User: The target is a bacterial acyl-CoA hydrolase: MSEIEFTTRKWVRPEDLNANGTLFGGSLLKWIDEEATIYAILQLGNRRVVTKIISEINFVASAIKGDLIEMGLVATKFGTTSITMRAEVRNMVTKKNILTVDHIVFVSLDQEGKPLPHGYTEVSTDRDRIPQEHL

The starting minibinder is: GDDEDSEDDLSEEIRFFLDNFADFFTKNFKNPSDLEEAVDFLRYFFRRRFPDISDSVLEEAIEEFKERLRKS

The two are predicted to dock like this:
């Protein structure tokens, strides 16, 4: 099992908090989707991706105002039209897990919104799949 | 997905998507203020999953989500 790299950081701001003064899990999942979307675009070579599944969500601990948190994403499977990945979010200082999402699936789409085979079977680390056309 | 092939299956896909988040929120968030934030989050993810979803279908899904939480 490859070890996840924590490559993205966030400083928990007051606007990210719920009424109880803790970081709302929905805000974390939105952040995860945004970063995972970028990851999927860069791995599949296509700006047209949709979130198909976000499941197996494990809320382990809260974060509060001023916490430094970090996120890692790792691809676990390439389907014909899809990429599957998992995410971990932890406190950067204490290393304690805050939220994990073990099953995130994105699907590559053609211009008509139908699933589009991408042709990849493994992760790229060289940024060689960045979509070249815009619109 | 075998349920992606029909119009009724789109409604079934919405319910499956709701099931994932209803379970999460039922387990983890019990305050009324958490409900409003959960609704905002759900709107975000519905549009990510179903980018062409109409506002009326989205609001129906939101109301069903709220009803599931009231019953849990």
């Amino acid at each position: 099992m490859s070890e996840i790299e924590f490559t993205t950081r966030k400083w928990v701001r007051p606007e990210d908090l719920n009424a109880n003064g803790t970081l709302f899990g929905g805000s974390l999942l939105k952040w995860i989707d945004e970063e995972a979307t970028i990851y999927a675009i860069l791995q599949l070579g296509n700006r047209r991706v949709v979130t198909k599944i976000i499941s197996e969500i494990n809320f382990v601990a809260s974060a509060i105002k001023g916490d430094l948190i970090e996120m890692g994403l790792v691809a676990t499977k390439f389907g014909t039209t899809s990429i599957t990945m998992r995410a971990e979010v932890r406190n950067m200082v204490t290393k304690k897990n805050i939220l994990t999402v073990d099953h995130i699936v994105f699907v590559s789409l053609d211009q008509e919104g139908k699933p589009l085979p991408h042709g990849y079977t493994e992760v790229s680390t060289d940024r060689d799949r960045i979509p070249q056309e815009h619109l | 997905g075998d349920d992606e092939d029909s119009e009724d299956d789109l409604s079934e896909e919405i319910r499956f998507f709701l099931d994932n988040f209803a379970d999460f929120f039922t387990k983890n968030f019990k305050n009324p203020s958490d409900l409003e934030e959960a609704v905002d989050f759900l709107r975000y993810f519905f549009r990510r999953r179903f980018p062409d979803i109409s506002d009326s279908v989205l609001e129906e899904a939101i109301e069903e989500f709220k009803e599931r939480l009231r019953k849990s």

How does it sit?

Expert: Every structure and binding change here is a computational prediction, not an observation. Two binder helices and their connecting loop lay phenylalanines against target F24, G26, L29, I54 and I57. Binder Y44 and R48 meet target D33, while binder R49 reaches the strand around target T51.

User: Binder F45 rests against target L29, K30, D33 and I54. What does F45N do?

Expert: Predicted affinity decreases, and the mutant has no reliable placement. Small, polar asparagine probably cannot cover the nonpolar surface under the ring.

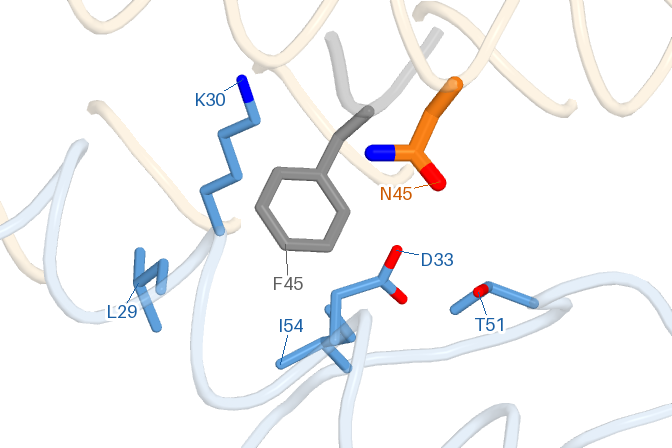
F45N near target L29, K30, D33, T51 and I54, with the old side chain gray, the new orange and target residues blue. Throughout, dashed lines are the polar contacts of just the one model drawn; the text follows the consensus of the predictions, so the two can differ.

User: Binder Y44 lies against target K30 and hydrogen-bonds to D33. What about Y44Q?

Expert: The modelled interaction gets weaker, leaving the binding position uncertain. Glutamine can hydrogen-bond too, so the missing aromatic surface is the likelier cause.

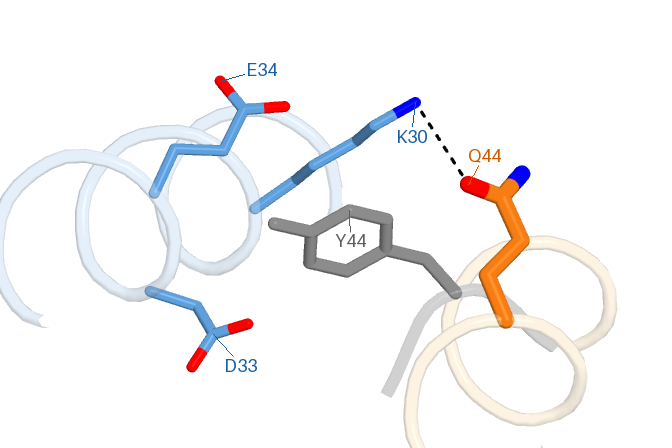
Y44Q beside target K30, D33 and E34.

User: And F21Y, where the binder's phenylalanine grazes target I54 and I57?

Expert: Predicted affinity holds about level, so the incumbent, the best design so far, stays. Tyrosine hydrogen-bonds to the target I54 backbone, but binder F45 loses contacts, perhaps cancelling the gain.

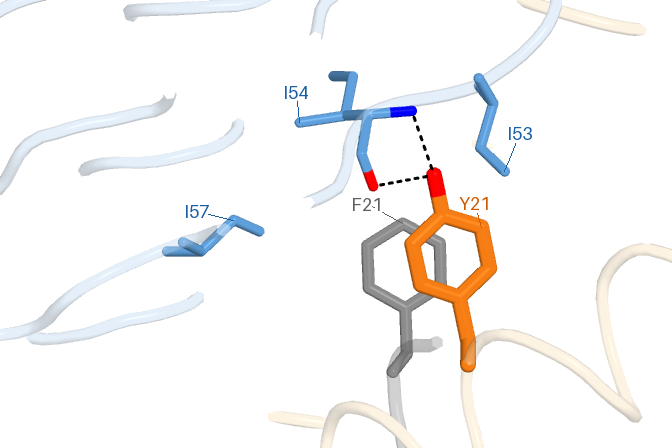
F21Y with target I53, I54 and I57.

User: Binder A38 just brushes target F24. How does A38G fare?

Expert: It is expected to be a weaker binder, with no dependable pose. So light a contact explains little; glycine may instead destabilize the binder's second helix.

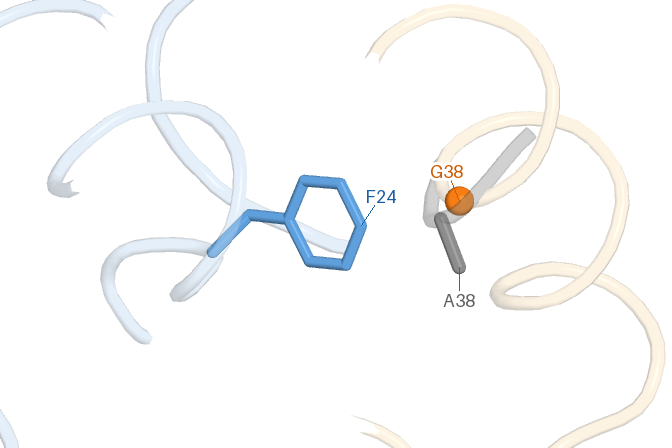
A38G near target F24.

User: Binder F25 leans on target F24. What happens with F25L?

Expert: The modelled interaction is essentially unchanged, and the incumbent remains. Leucine makes no lasting target contact, suggesting that this ring pairing contributes little.

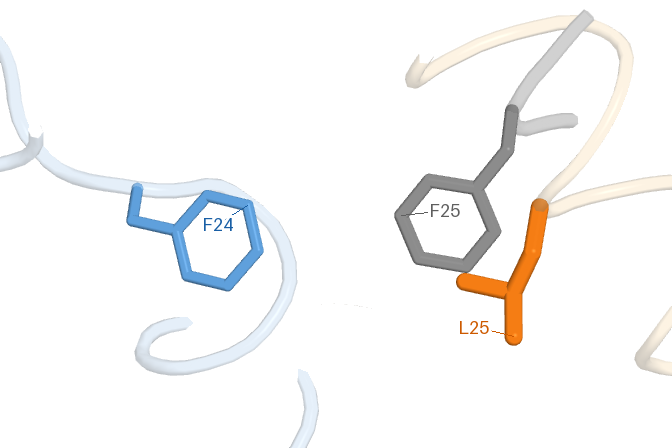
F25L beside target F24.

User: What if F25Q puts a polar group by that same target ring?

Expert: Predicted affinity again stays similar, and the substitution is not kept. Glutamine also lacks a consistent contact, while binder F21 gains target L29 and binder F45 loses it. The interface seems able to adjust.

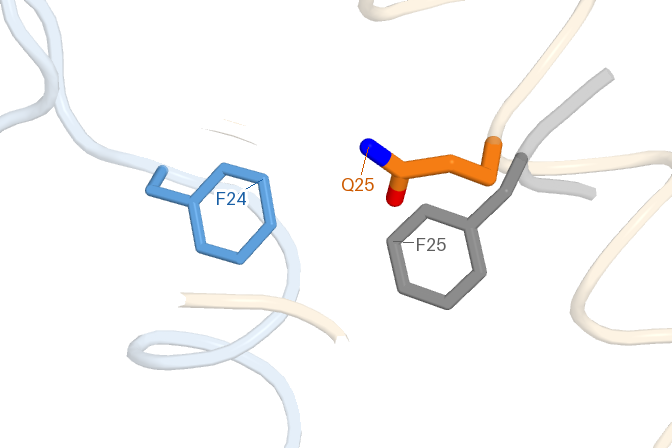
F25Q beside target F24.

User: Y44R replaces the binder tyrosine touching target K30 and D33. What follows?

Expert: A weaker binder is expected, without a well-defined pose. Arginine could pair with target D33, but it gives up the ring and may be repelled by target K30.

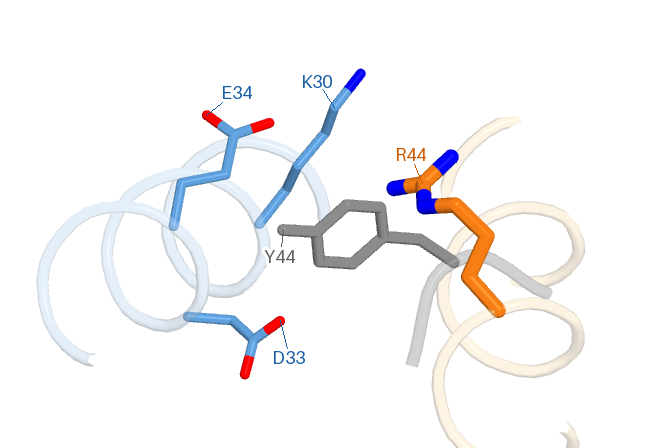
Y44R with target K30, D33 and E34.

User: How about F21S, at the binder's light contact with target I54 and I57?

Expert: Predicted affinity decreases, and the placement becomes unreliable. Since tyrosine is tolerated, the position probably needs bulk, possibly to support the binder's own core.

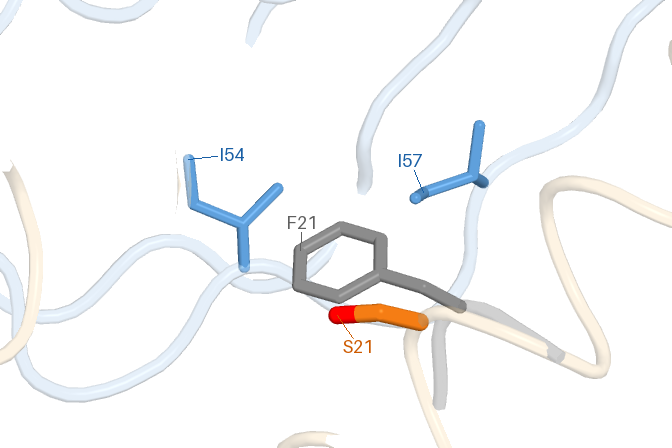
F21S laid onto the earlier design's pose, near target I54 and I57.

User: F29, in the binder's loop, touches target F24. What does F29Y bring?

Expert: Little change in predicted affinity, so the incumbent stands. Tyrosine keeps that contact and hydrogen-bonds to the backbone of target G25 and G26. Those bonds may only repay the cost of displacing water.

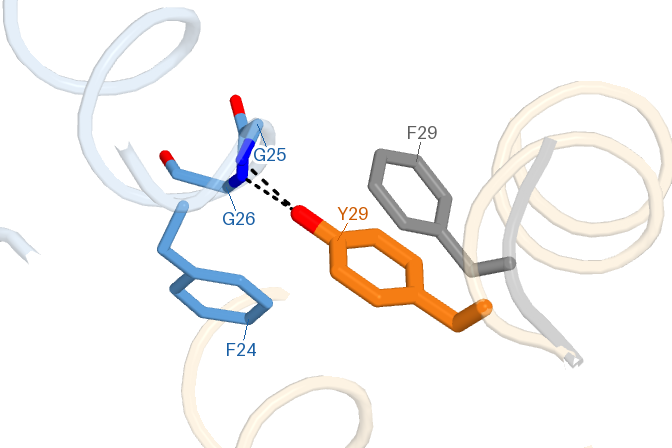
F29Y with target F24, G25 and G26.

User: Binder F16, in the first helix, has no persistent target contact. And F16Y?

Expert: The modelled interaction gets much stronger, and this mutant becomes the incumbent. Tyrosine only skims target I53, but neighboring binder F17 now lies against target T51, K52 and I53. Better seating along that strand may be responsible, though the contacts hardly explain so large a gain.

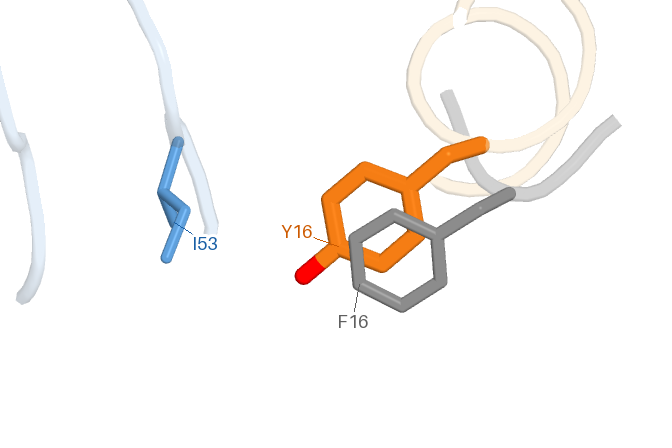
F16Y near target I53.

User: In this incumbent, binder R49 touches target V50 and hydrogen-bonds to the T51 backbone. What about R49E?

Expert: Predicted affinity decreases sharply, with no trustworthy pose. Glutamate cannot donate that hydrogen bond, and its charge may clash with nearby target D33.

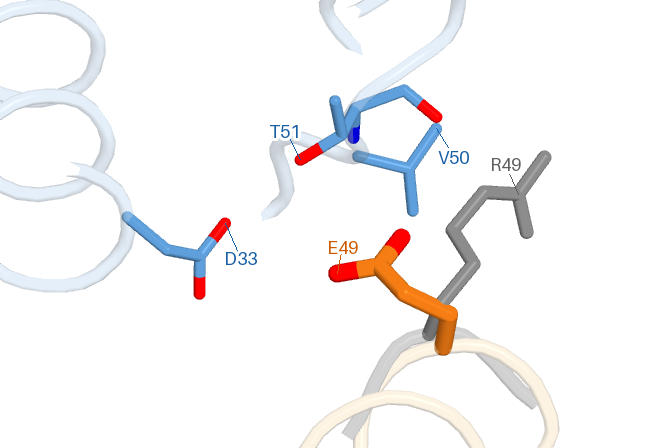
R49E laid onto the earlier design's pose, with target D33, V50 and T51.

User: Binder E37 contacts target F24 and G26 and hydrogen-bonds to S27's backbone and side chain. How does E37Y do?

Expert: It is expected to be a far weaker binder, and its position is unresolved. Glutamate plausibly suits the backbone NH groups at the start of this target helix, where a bulky, neutral ring would fit poorly.

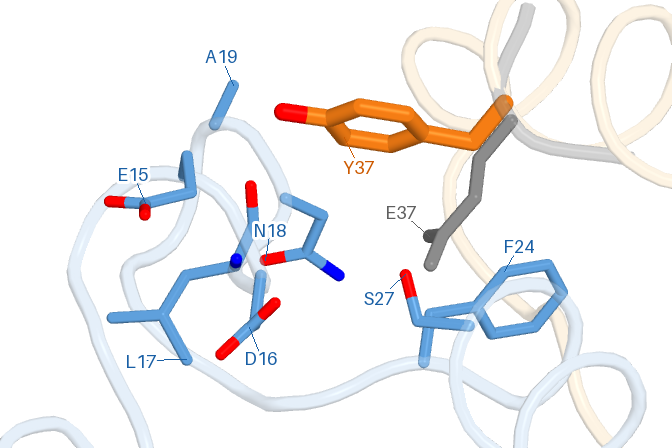
E37Y laid onto the earlier design's pose, near target N18, A19, F24 and S27.

User: Binder Y44 now touches target K30, D33 and E34, hydrogen-bonding to D33. What comes of Y44W?

Expert: Predicted affinity increases, making this the incumbent. Tryptophan covers the same residues without the hydrogen bond, and binder Y16 gains a bond to the target I54 backbone. Given the glutamine and arginine results, a broad aromatic face seems to matter most here.

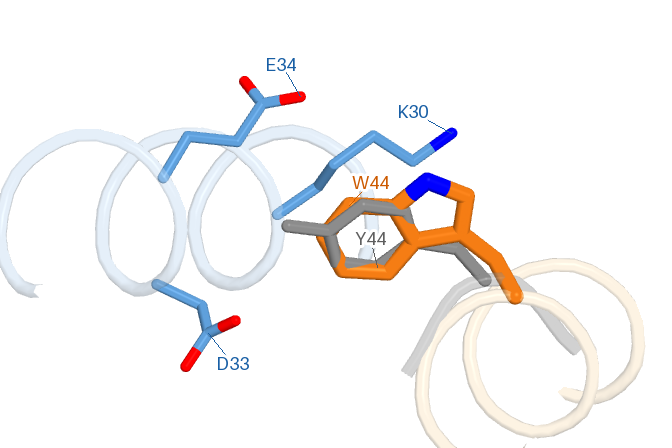
Y44W against target K30, D33 and E34.

User: Binder R48 forms a salt bridge with target D33, touches E34 and hydrogen-bonds to T37. What does R48M do?

Expert: The modelled interaction gets far weaker. Methionine merely grazes target V50, and binder Y16 and F17 lose strand contacts. Arginine's charge and hydrogen bonding probably anchor this end of the helix.

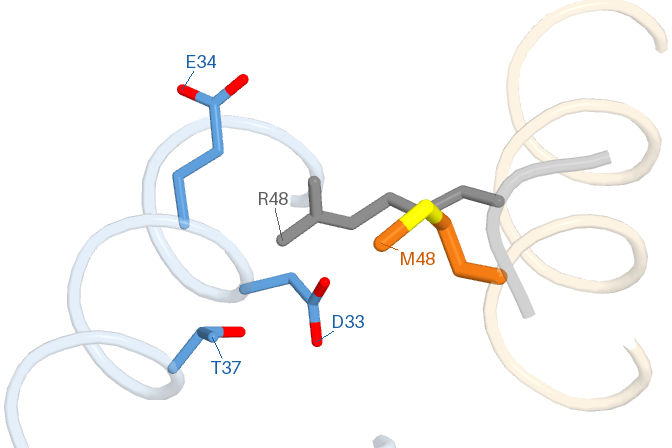
R48M with target D33, E34 and T37.

User: And R49K, at the binder arginine that meets target V50 and the T51 backbone?

Expert: A much weaker binder is expected, with no credible placement. Lysine keeps the charge yet fares badly like glutamate, so arginine's reach and flat, hydrogen-donating tip appear important.

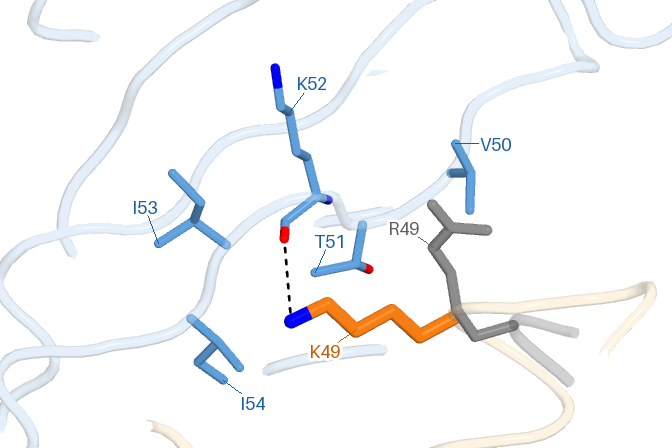
R49K along target V50, T51, K52, I53 and I54.

User: Binder N20 lightly touches target I54 and S55. What about N20Q?

Expert: The modelled interaction gets stronger, and the mutant takes over as incumbent. Glutamine makes the same faint contacts, which leaves the gain unexplained locally. Elsewhere, binder D34 and E37 gain hydrogen bonds to target N18 and the G26 backbone, respectively, perhaps through a small shift in seating.

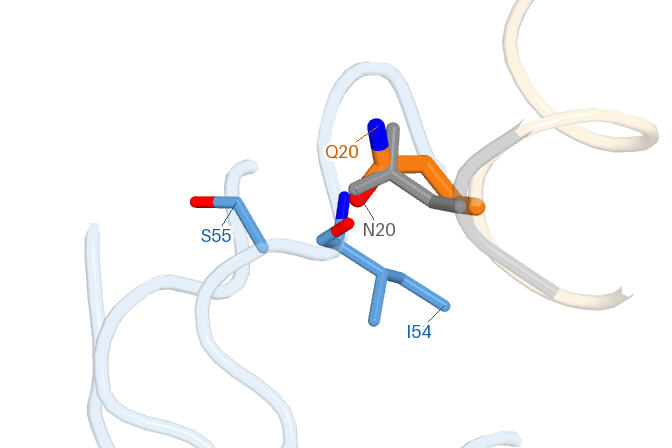
N20Q near target I54 and S55.

User: Which design is best overall?

Expert: The one carrying F16Y, Y44W and N20Q. It has a confidently modelled interface and is expected to be a much stronger binder than the start: GDDEDSEDDLSEEIRYFLDQFADFFTKNFKNPSDLEEAVDFLRWFFRRRFPDISDSVLEEAIEEFKERLRKS

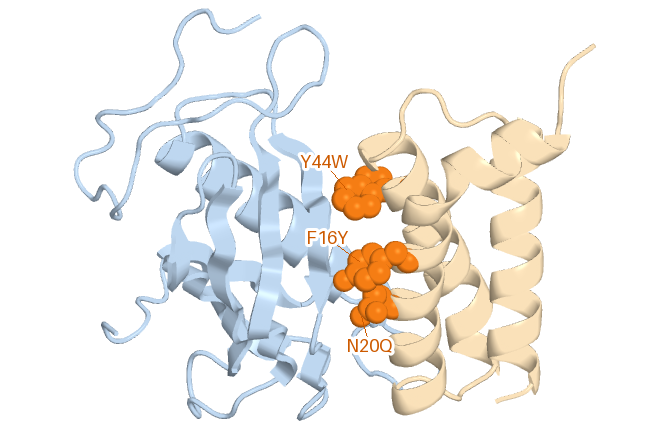
The whole final complex, target pale blue and binder pale orange, with side chains that differ from the start as orange spheres.

User: So what does this target want from a binder?

Expert: The predictions favor aromatic cover with specific polar anchors. Binder Y16 and F17 line the target strand from T51 to I54, with glutamine preferred at binder 20. Binder F21, F24 and F41 surround target L29, although the latter two are untested. Binder 44 favors a large ring across target K30, D33 and E34, and binder 45 favors phenylalanine over asparagine.

The anchors are binder E37 at target G26 and S27, binder R48 at target D33 and T37, and binder R49 at the target T51 backbone. Binder 25 looks tolerant, and hydroxyls at binder 21 or 29 bring no clear benefit.

The predictions argue against shrinking the binder's rings at 21, 44 or 45, placing glycine at 38 or tyrosine at 37, and replacing either anchoring arginine, even with lysine at 49.